# Mutations in a nanobody designed against bacterial peptidyl-tRNA hydrolase

The target was bacterial peptidyl-tRNA hydrolase: MQSKFPSFNDIDIIIALGNPGSEYAHTYHNAGALFVRFLRESSFATPPAIESLGVFMNVSGPAVKKILKKDGVKPERMLLVHDDVDIPVGEYKLSFGSGAAGHHGVESTIETLGTKDFWRLRIGIAKTIETHEGTFIKLKADTYVLKHISQADNTLLQGAFEKAAEQLNA

The starting nanobody, numbered sequentially along its chain, was: EVQLVESGGRLVRTGGSLRLSCAASGSILSIYDMGWFRQAPGKEREVVALIDASSGSTWHADFVKGRFTISRDNAKNTVYLQMNSLKPEDTAVYYCAAIDDDSNKAYWGQGTQVTVSS

Structure prediction before any mutation:
Amino acid sequence: MQSKFPSFNDIDIIIALGNPGSEYAHTYHNAGALFVRFLRESSFATPPAIESLGVFMNVSGPAVKKILKKDGVKPERMLLVHDDVDIPVGEYKLSFGSGAAGHHGVESTIETLGTKDFWRLRIGIAKTIETHEGTFIKLKADTYVLKHISQADNTLLQGAFEKAAEQLNA
Amino acid sequence: EVQLVESGGRLVRTGGSLRLSCAASGSILSIYDMGWFRQAPGKEREVVALIDASSGSTWHADFVKGRFTISRDNAKNTVYLQMNSLKPEDTAVYYCAAIDDDSNKAYWGQGTQVTVSS
């Protein structure tokens, strides 16, 4: 069997990671929340989707656990949506059972649930700048993840959101 | 058109201080985030410090924290890097960059050499 990707039919709940408040709403670290907003503004038929946990990123786990318990959803039926600094802006990946790779919200979720066996939609936010010699410098996440998403990157993110939603809808 | 000219790099002794300047064309410091980067021989170019265009907030890499300070003078269209407590490992070509957050492009100066002797 080829590797399996999830569809919306495999998912009982979509939960976005992000920091609460208007000053964080359009930051790179909130790319997951922006995807859920994209879904709500689209015509896709999706499972219930939670745009904001109302807590800061590093304490996301307890909030996720509370929602899963309240709704009777097993972790394997959850899609957790978040930013990923190792994937270029405009790209995404769907993963099951992968490690947190330093993402504080994902770390909190794995620690609190006691498992990494859940689906993740990883929205790429990696940024580079080009030197005059044509080489690229990868920006460190802490220099920009809380910055407002640039107009150029927002266009790329909207394209990635559409492709990800279409893949999940298949 | 964005043009950046770095100056002030020279030979200094360990423990010494140096101030680098980056003269920018036009009135760009309120438009572009500005930064200092460095590249030692055989190593990749790395970010040293950044200053946000609108807020003026600064960021400094851990390896220079407490020793280097980025600043700007918008009236002179100039960005500075004050370098204190210099170490031999600070030896590098230092580049000024203007970062266009909307296009994800950067404009670079030609660099200025800093050499710290033991």

All structures and binding effects described here were computed, not measured.

## CDR2 and CDR3 positions

For the L50T/W59Y/A106W variant, predicted affinity fell far below that of the starting design, the first incumbent. Binder L50 had rested against target T143, W59 against target D142 and T143, and A106 against target I129. The variant could not be placed reliably on the target, so its contacts were unknown, and no single mutation could be blamed.

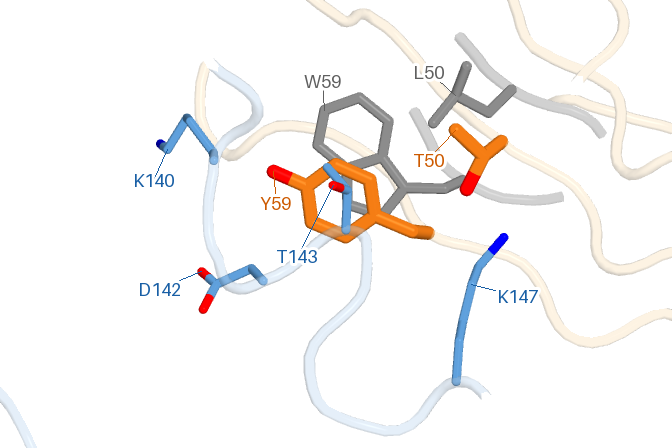
W59Y and L50T, with old side chains in gray, new ones in orange, and target K140, D142, T143 and K147 in blue. The close-ups each come from a single predicted structure, whose polar contacts are dashed; only those that persist from model to model count as bonds in the text.

Carrying S57T, the binder was predicted to bind much like the incumbent. Neither serine nor threonine at this CDR2 position kept a contact with the target, which probably explained why the extra methyl group mattered little. The mutation was not kept.

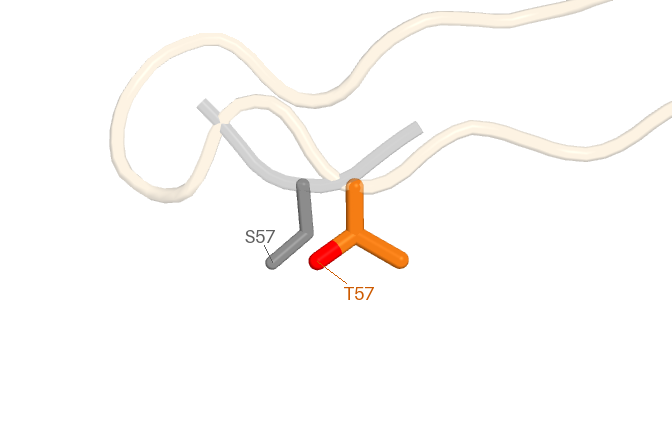
S57T, with no target residue near enough to be drawn.

D101E/D102E/A106F made predicted binding much weaker. In CDR3, D101 and D102 had formed backbone hydrogen bonds with target S150 and A152, respectively, while A106 lay against target I129. The glutamates preserved charge, but all three side chains grew. Crowding was possible, although no dependable complex emerged to show it, and the design was dropped.

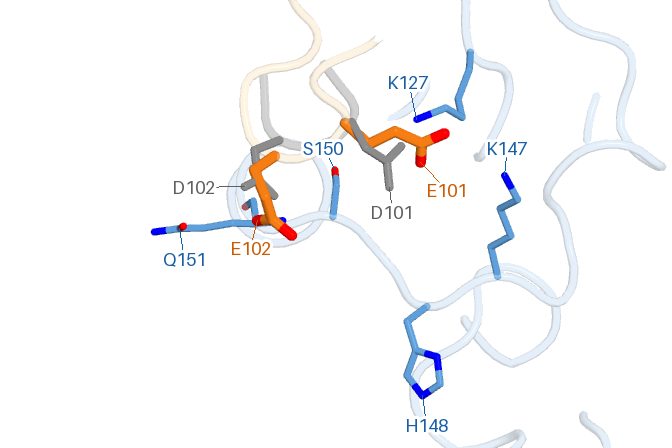
D101E and D102E near target K127, K147, H148, S150 and Q151.

D52I/I99E rendered the binder far less attracted to the target in the predictions. It removed the salt bridge from CDR2 residue D52 to target K147 and put a carboxylate where CDR3 residue I99 had grazed the nonpolar target I129. Either change could have been costly, but the variant had no reliable binding geometry. The starting design remained the incumbent.

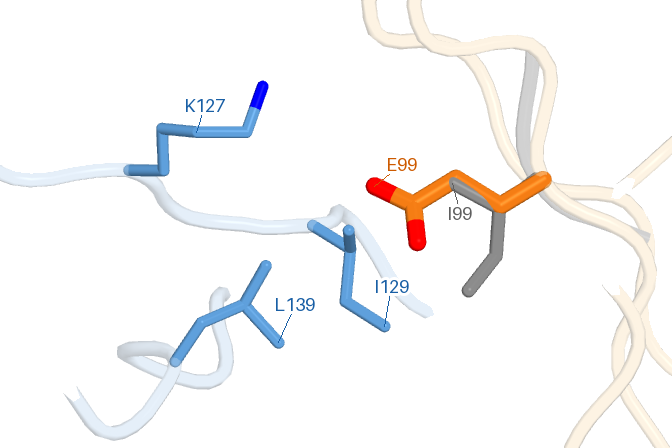
I99E near target K127, I129 and L139.

With S55D included, the binder was expected to track the incumbent closely. This CDR2 position made no lasting target contact before or after, so the new charge apparently had nothing to pair with or repel. The mutation was left out.

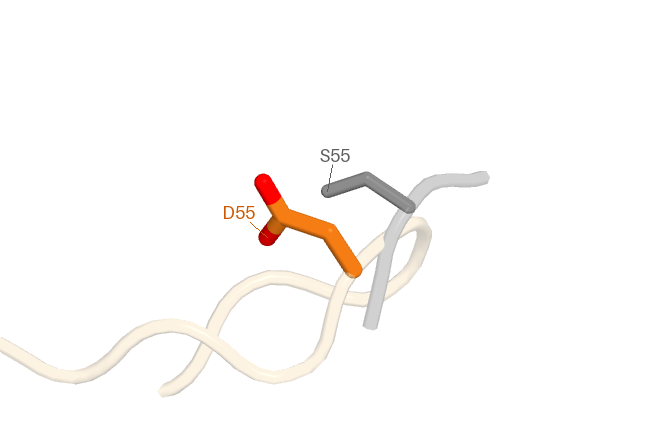
S55D, with no target residue within drawing range.

For this binder, L50Q/D102S helped predicted binding and gave a new incumbent. Q50 lay against target T143 as leucine had, whereas S102 gave up the backbone hydrogen bond to target A152 and only brushed that residue and target S150. Binder V47 also gained contact with target K140. A polar amide may have suited the surroundings of T143, but the contacts did not clearly explain the gain, and neither mutation was tested alone.

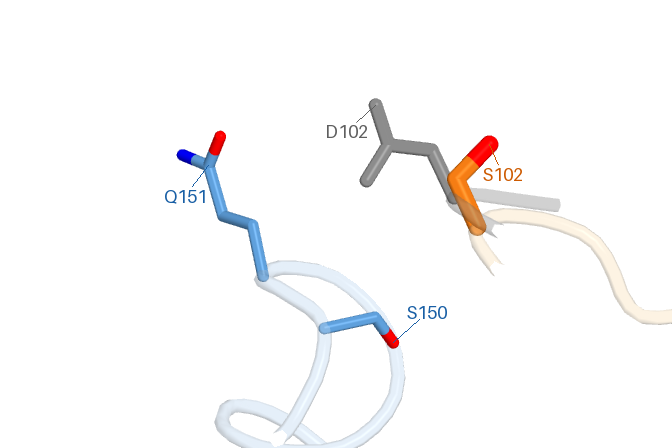
D102S beside target S150 and Q151.

## Contacts around target K127–E130 and K147

For the S55D/S57T/A106S variant, computed affinity fell relative to the incumbent. Binder positions 55 and 57 still lacked stable contacts, while S106 preserved the packing against target I129 and added a hydrogen bond to the backbone of target E130. These contacts did not account for the decline, and the combination was set aside.

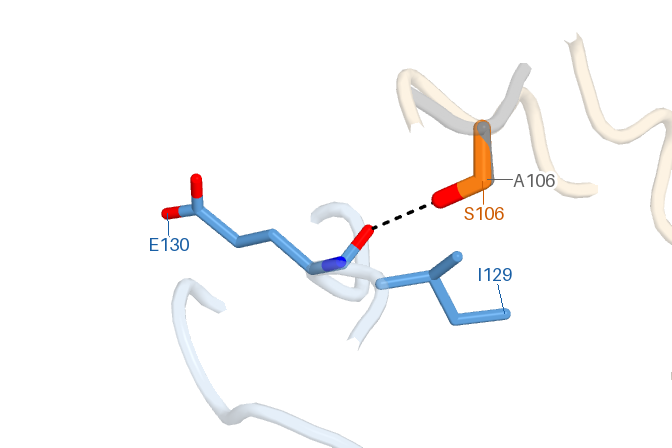
A106S beside target I129 and E130.

Carrying Q50S/N104R/A106L, the binder was modelled as binding worse than the incumbent, which was retained. The shorter S50 scarcely reached target T143. In CDR3, N104 had hydrogen-bonded to target K127; arginine formed a salt bridge with target D153 and a backbone hydrogen bond with target E130, but pressed its positive charge close to that lysine. L106 extended its packing from target I129 to T131 and paired with the backbone of target E130 and H132.

Elsewhere, binder W59 gained a hydrogen bond to the backbone of target D142, and binder D101 paired with target K127 while approaching the like-charged target D153. Framework F37 lost target I129, and framework R45 lost target T131 and its salt bridge to target E133. Repulsion and lost framework contacts plausibly outweighed the new bonds.

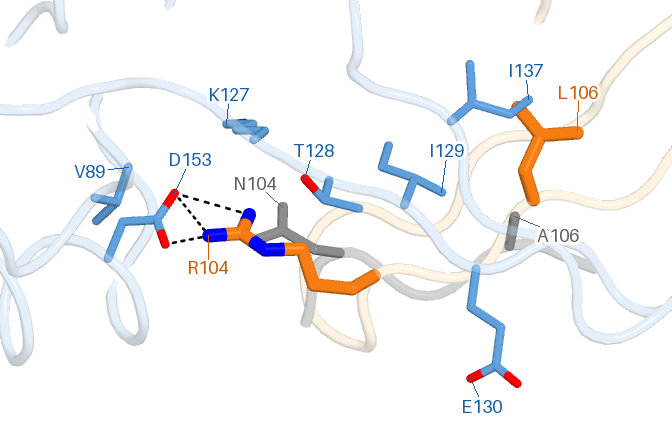
N104R and A106L among target residues including K127, I129, E130, I137 and D153.

D33S/I99L/N104Y made predicted binding far weaker and was discarded. In CDR1, D33 had formed a salt bridge with target K147, while binder I99 had packed against target I129 and binder N104 had hydrogen-bonded to target K127. The mutations removed a charge, reshaped a hydrophobic side chain and introduced a bulky ring. No trustworthy complex resulted, leaving the cause unresolved.

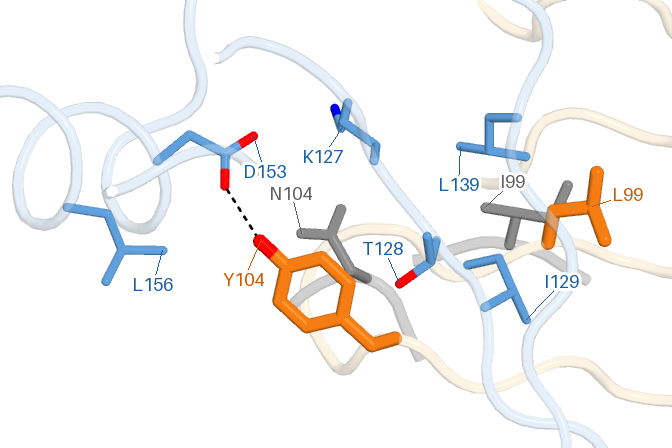
N104Y and I99L near target K127, T128, I129, L139, D153 and L156.

D33P/N104S left the binder with a much poorer predicted hold on the target. Proline replaced the salt bridge to target K147 with a glancing contact, and S104 lost the hydrogen bond to target K127, only skimming target T128, I129 and E130. A new hydrogen bond from binder W59 to target D142 evidently did not compensate. Proline may also have strained the CDR1 backbone. Neither mutation was kept.

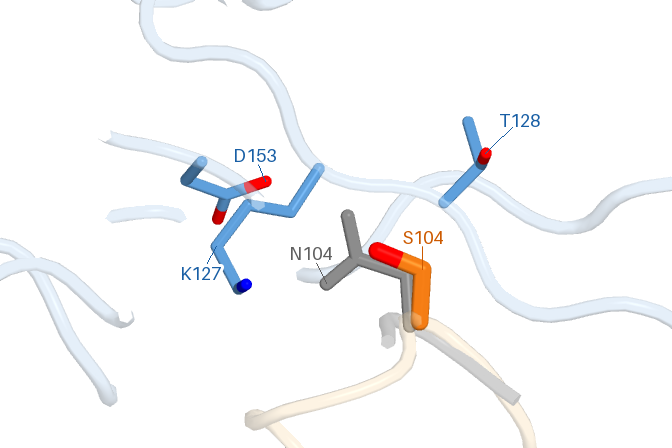
N104S near target K127, T128 and D153.

## Contacts around target T143 and S150

With S30T/Q50L/S102D included, the binder was expected to underperform the incumbent, which stayed in place. CDR1 position 30 had no persistent contact in either form, and L50 packed against target T143 as glutamine had. Binder D102 hydrogen-bonded to the backbone of target Q151, and binder W59 to target D142. The added bonds did not explain a loss, but the result agreed with the earlier gain from L50Q/D102S, which this design reversed.

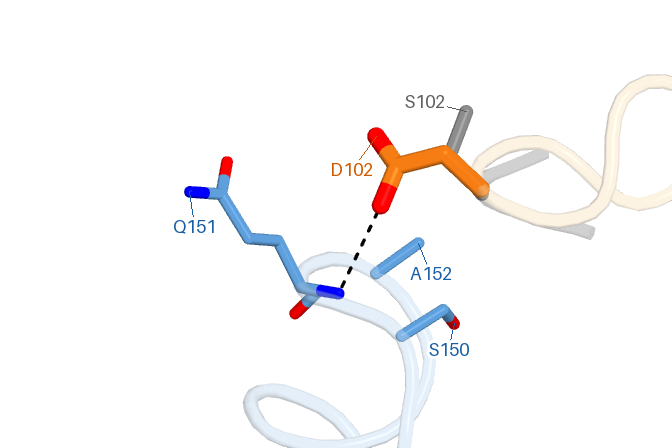
S102D beside target S150, Q151 and A152.

D101S/S102T was predicted to be roughly neutral for binding and was not adopted. Binder D101 formed a salt bridge with target K147 in the incumbent, whereas serine only grazed target K127 and S150. Binder position 102 stayed in light contact with target S150 and A152. This salt bridge therefore appeared dispensable, perhaps because other binder carboxylates lay near the same lysine.

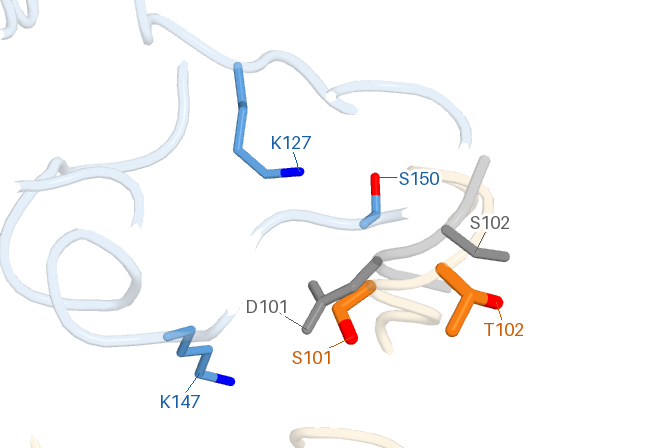
D101S and S102T near target K127, K147 and S150.

For the D33Q/S54R/S57T variant, predicted affinity rose, and all three mutations entered the incumbent. Binder position 33 exchanged its salt bridge to target K147 for packing against target T143 and hydrogen bonds to that residue's side chain and backbone. CDR2 position 54 remained without a stable partner, and binder T57 now brushed target D142 and T143.

Binder Q50 shifted its packing from target T143 to L139 and K140 and hydrogen-bonded to the K140 backbone. Binder W59 lost target T143, and binder D101 lost its salt bridge to target K147. Glutamine can both donate and accept hydrogen bonds, which made Q33 a plausible source of the gain, although no design isolated it.

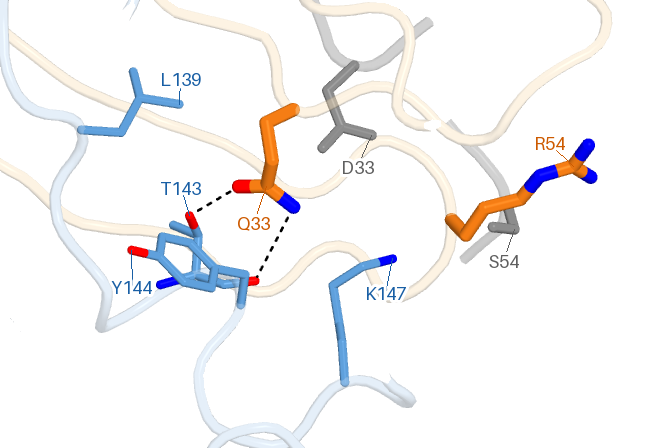
D33Q and S54R with target L139, T143, Y144 and K147.

## The target's I129 strand and L139–K147 segment

Carrying A106S alone, the binder was predicted to bind better, and it became the incumbent. Serine kept alanine's contact with target I129, added packing against target E130 and hydrogen-bonded to the E130 backbone. A small hydroxyl-bearing side chain seemed well suited to reaching this strand without crowding it. The same bond had appeared in the weaker S55D/S57T/A106S design, so its benefit probably depended on the surrounding sequence or had been masked there by the accompanying mutations.

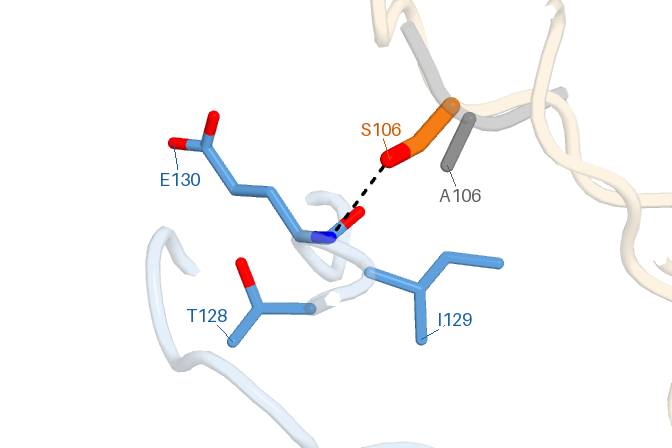
A106S beside target T128, I129 and E130.

A97V/A98M made computed binding much weaker and was not carried forward. Both alanines, at the base of CDR3, had lightly touched target I129. Valine packed against it more fully, but methionine found no lasting target contact. Framework F37 lost target I129, while binder Y32 gained target K127. The added bulk may have disturbed the arrangement of CDR3 and the framework around that isoleucine.

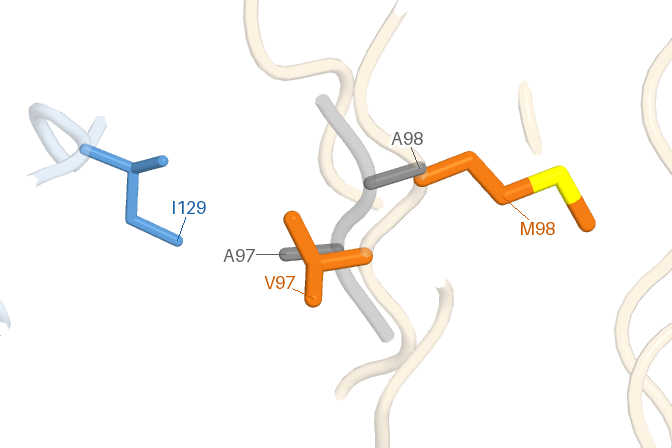
A97V and A98M with target I129.

Q33D/Q50L, which restored two starting residues, sharply loosened the binder's predicted grip and was rejected. In the incumbent, both glutamines hydrogen-bonded to target T143. Q33 also packed against target K127 and Y144, and Q50 against target L139 and K140, with a hydrogen bond to the K140 backbone. After reversion, D33 offered only a salt bridge to target K147, and L50 only packing against target T143. Binder W59 gained a hydrogen bond to target D142 and contact with target T143, but binder I99 lost target L139. The glutamine network thus appeared more valuable than its replacements.

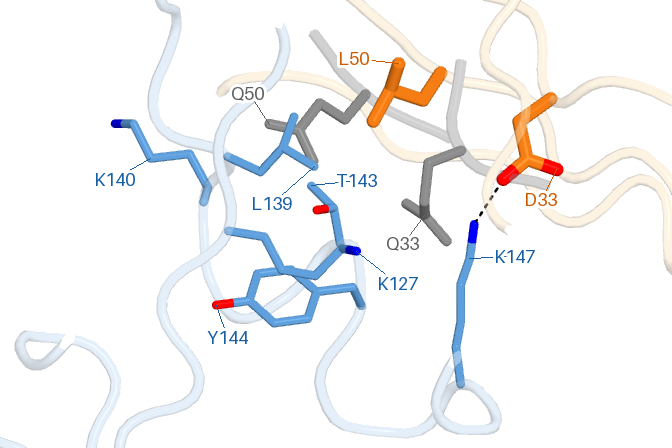
Q50L and Q33D among target K127, L139, K140, T143, Y144 and K147.

## The whole interface

The best design carried D33Q/L50Q/S54R/S57T/D102S/A106S. Its interface was modelled with confidence, and it was predicted to bind far better than the starting nanobody.

Its sequence was: EVQLVESGGRLVRTGGSLRLSCAASGSILSIYQMGWFRQAPGKEREVVAQIDARSGTTWHADFVKGRFTISRDNAKNTVYLQMNSLKPEDTAVYYCAAIDDSSNKSYWGQGTQVTVSS

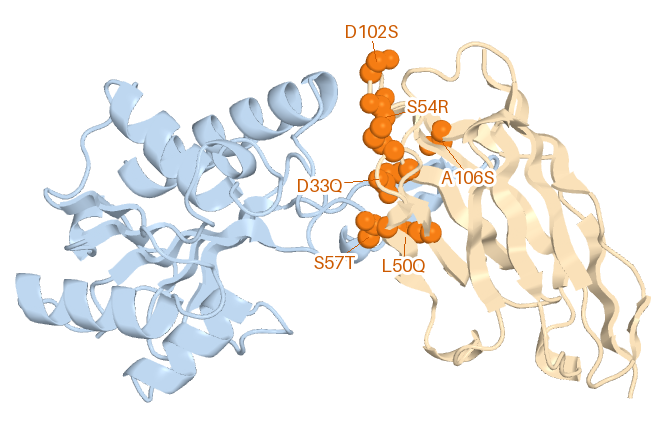
The final complex, with the target in pale blue, the binder in pale orange and side chains that differ from the start as orange spheres.

The predictions favored a hydrophobic surface over target I129, I137 and L139, supplied by binder F37, I99 and W108, with binder R45 also resting on I137. Of these binder residues, only I99 was mutated, so the others' roles were inferred from contacts. Beside them, binder position 106 was best served by serine, which joined W108 in hydrogen-bonding to the backbone of target E130.

On the polar side, the predictions favored glutamines at binder positions 33 and 50, bonded to target T143, with binder W59 against target K140 and D142. The best design also retained binder D52 opposite target K147 and the neutral amide of binder N104 opposite target D153. Binder positions 55, 57, 101 and 102 tolerated some small polar substitutions, and R54 had no demonstrated role.

The predictions disfavored designs that added bulk at binder positions 97, 98 or 106, placed proline at 33, or replaced D52, I99 or N104, although each of these changes was tested only in combination. Extra salt bridges or hydrogen bonds did not by themselves ensure stronger predicted binding, particularly when framework packing against target I129 was lost.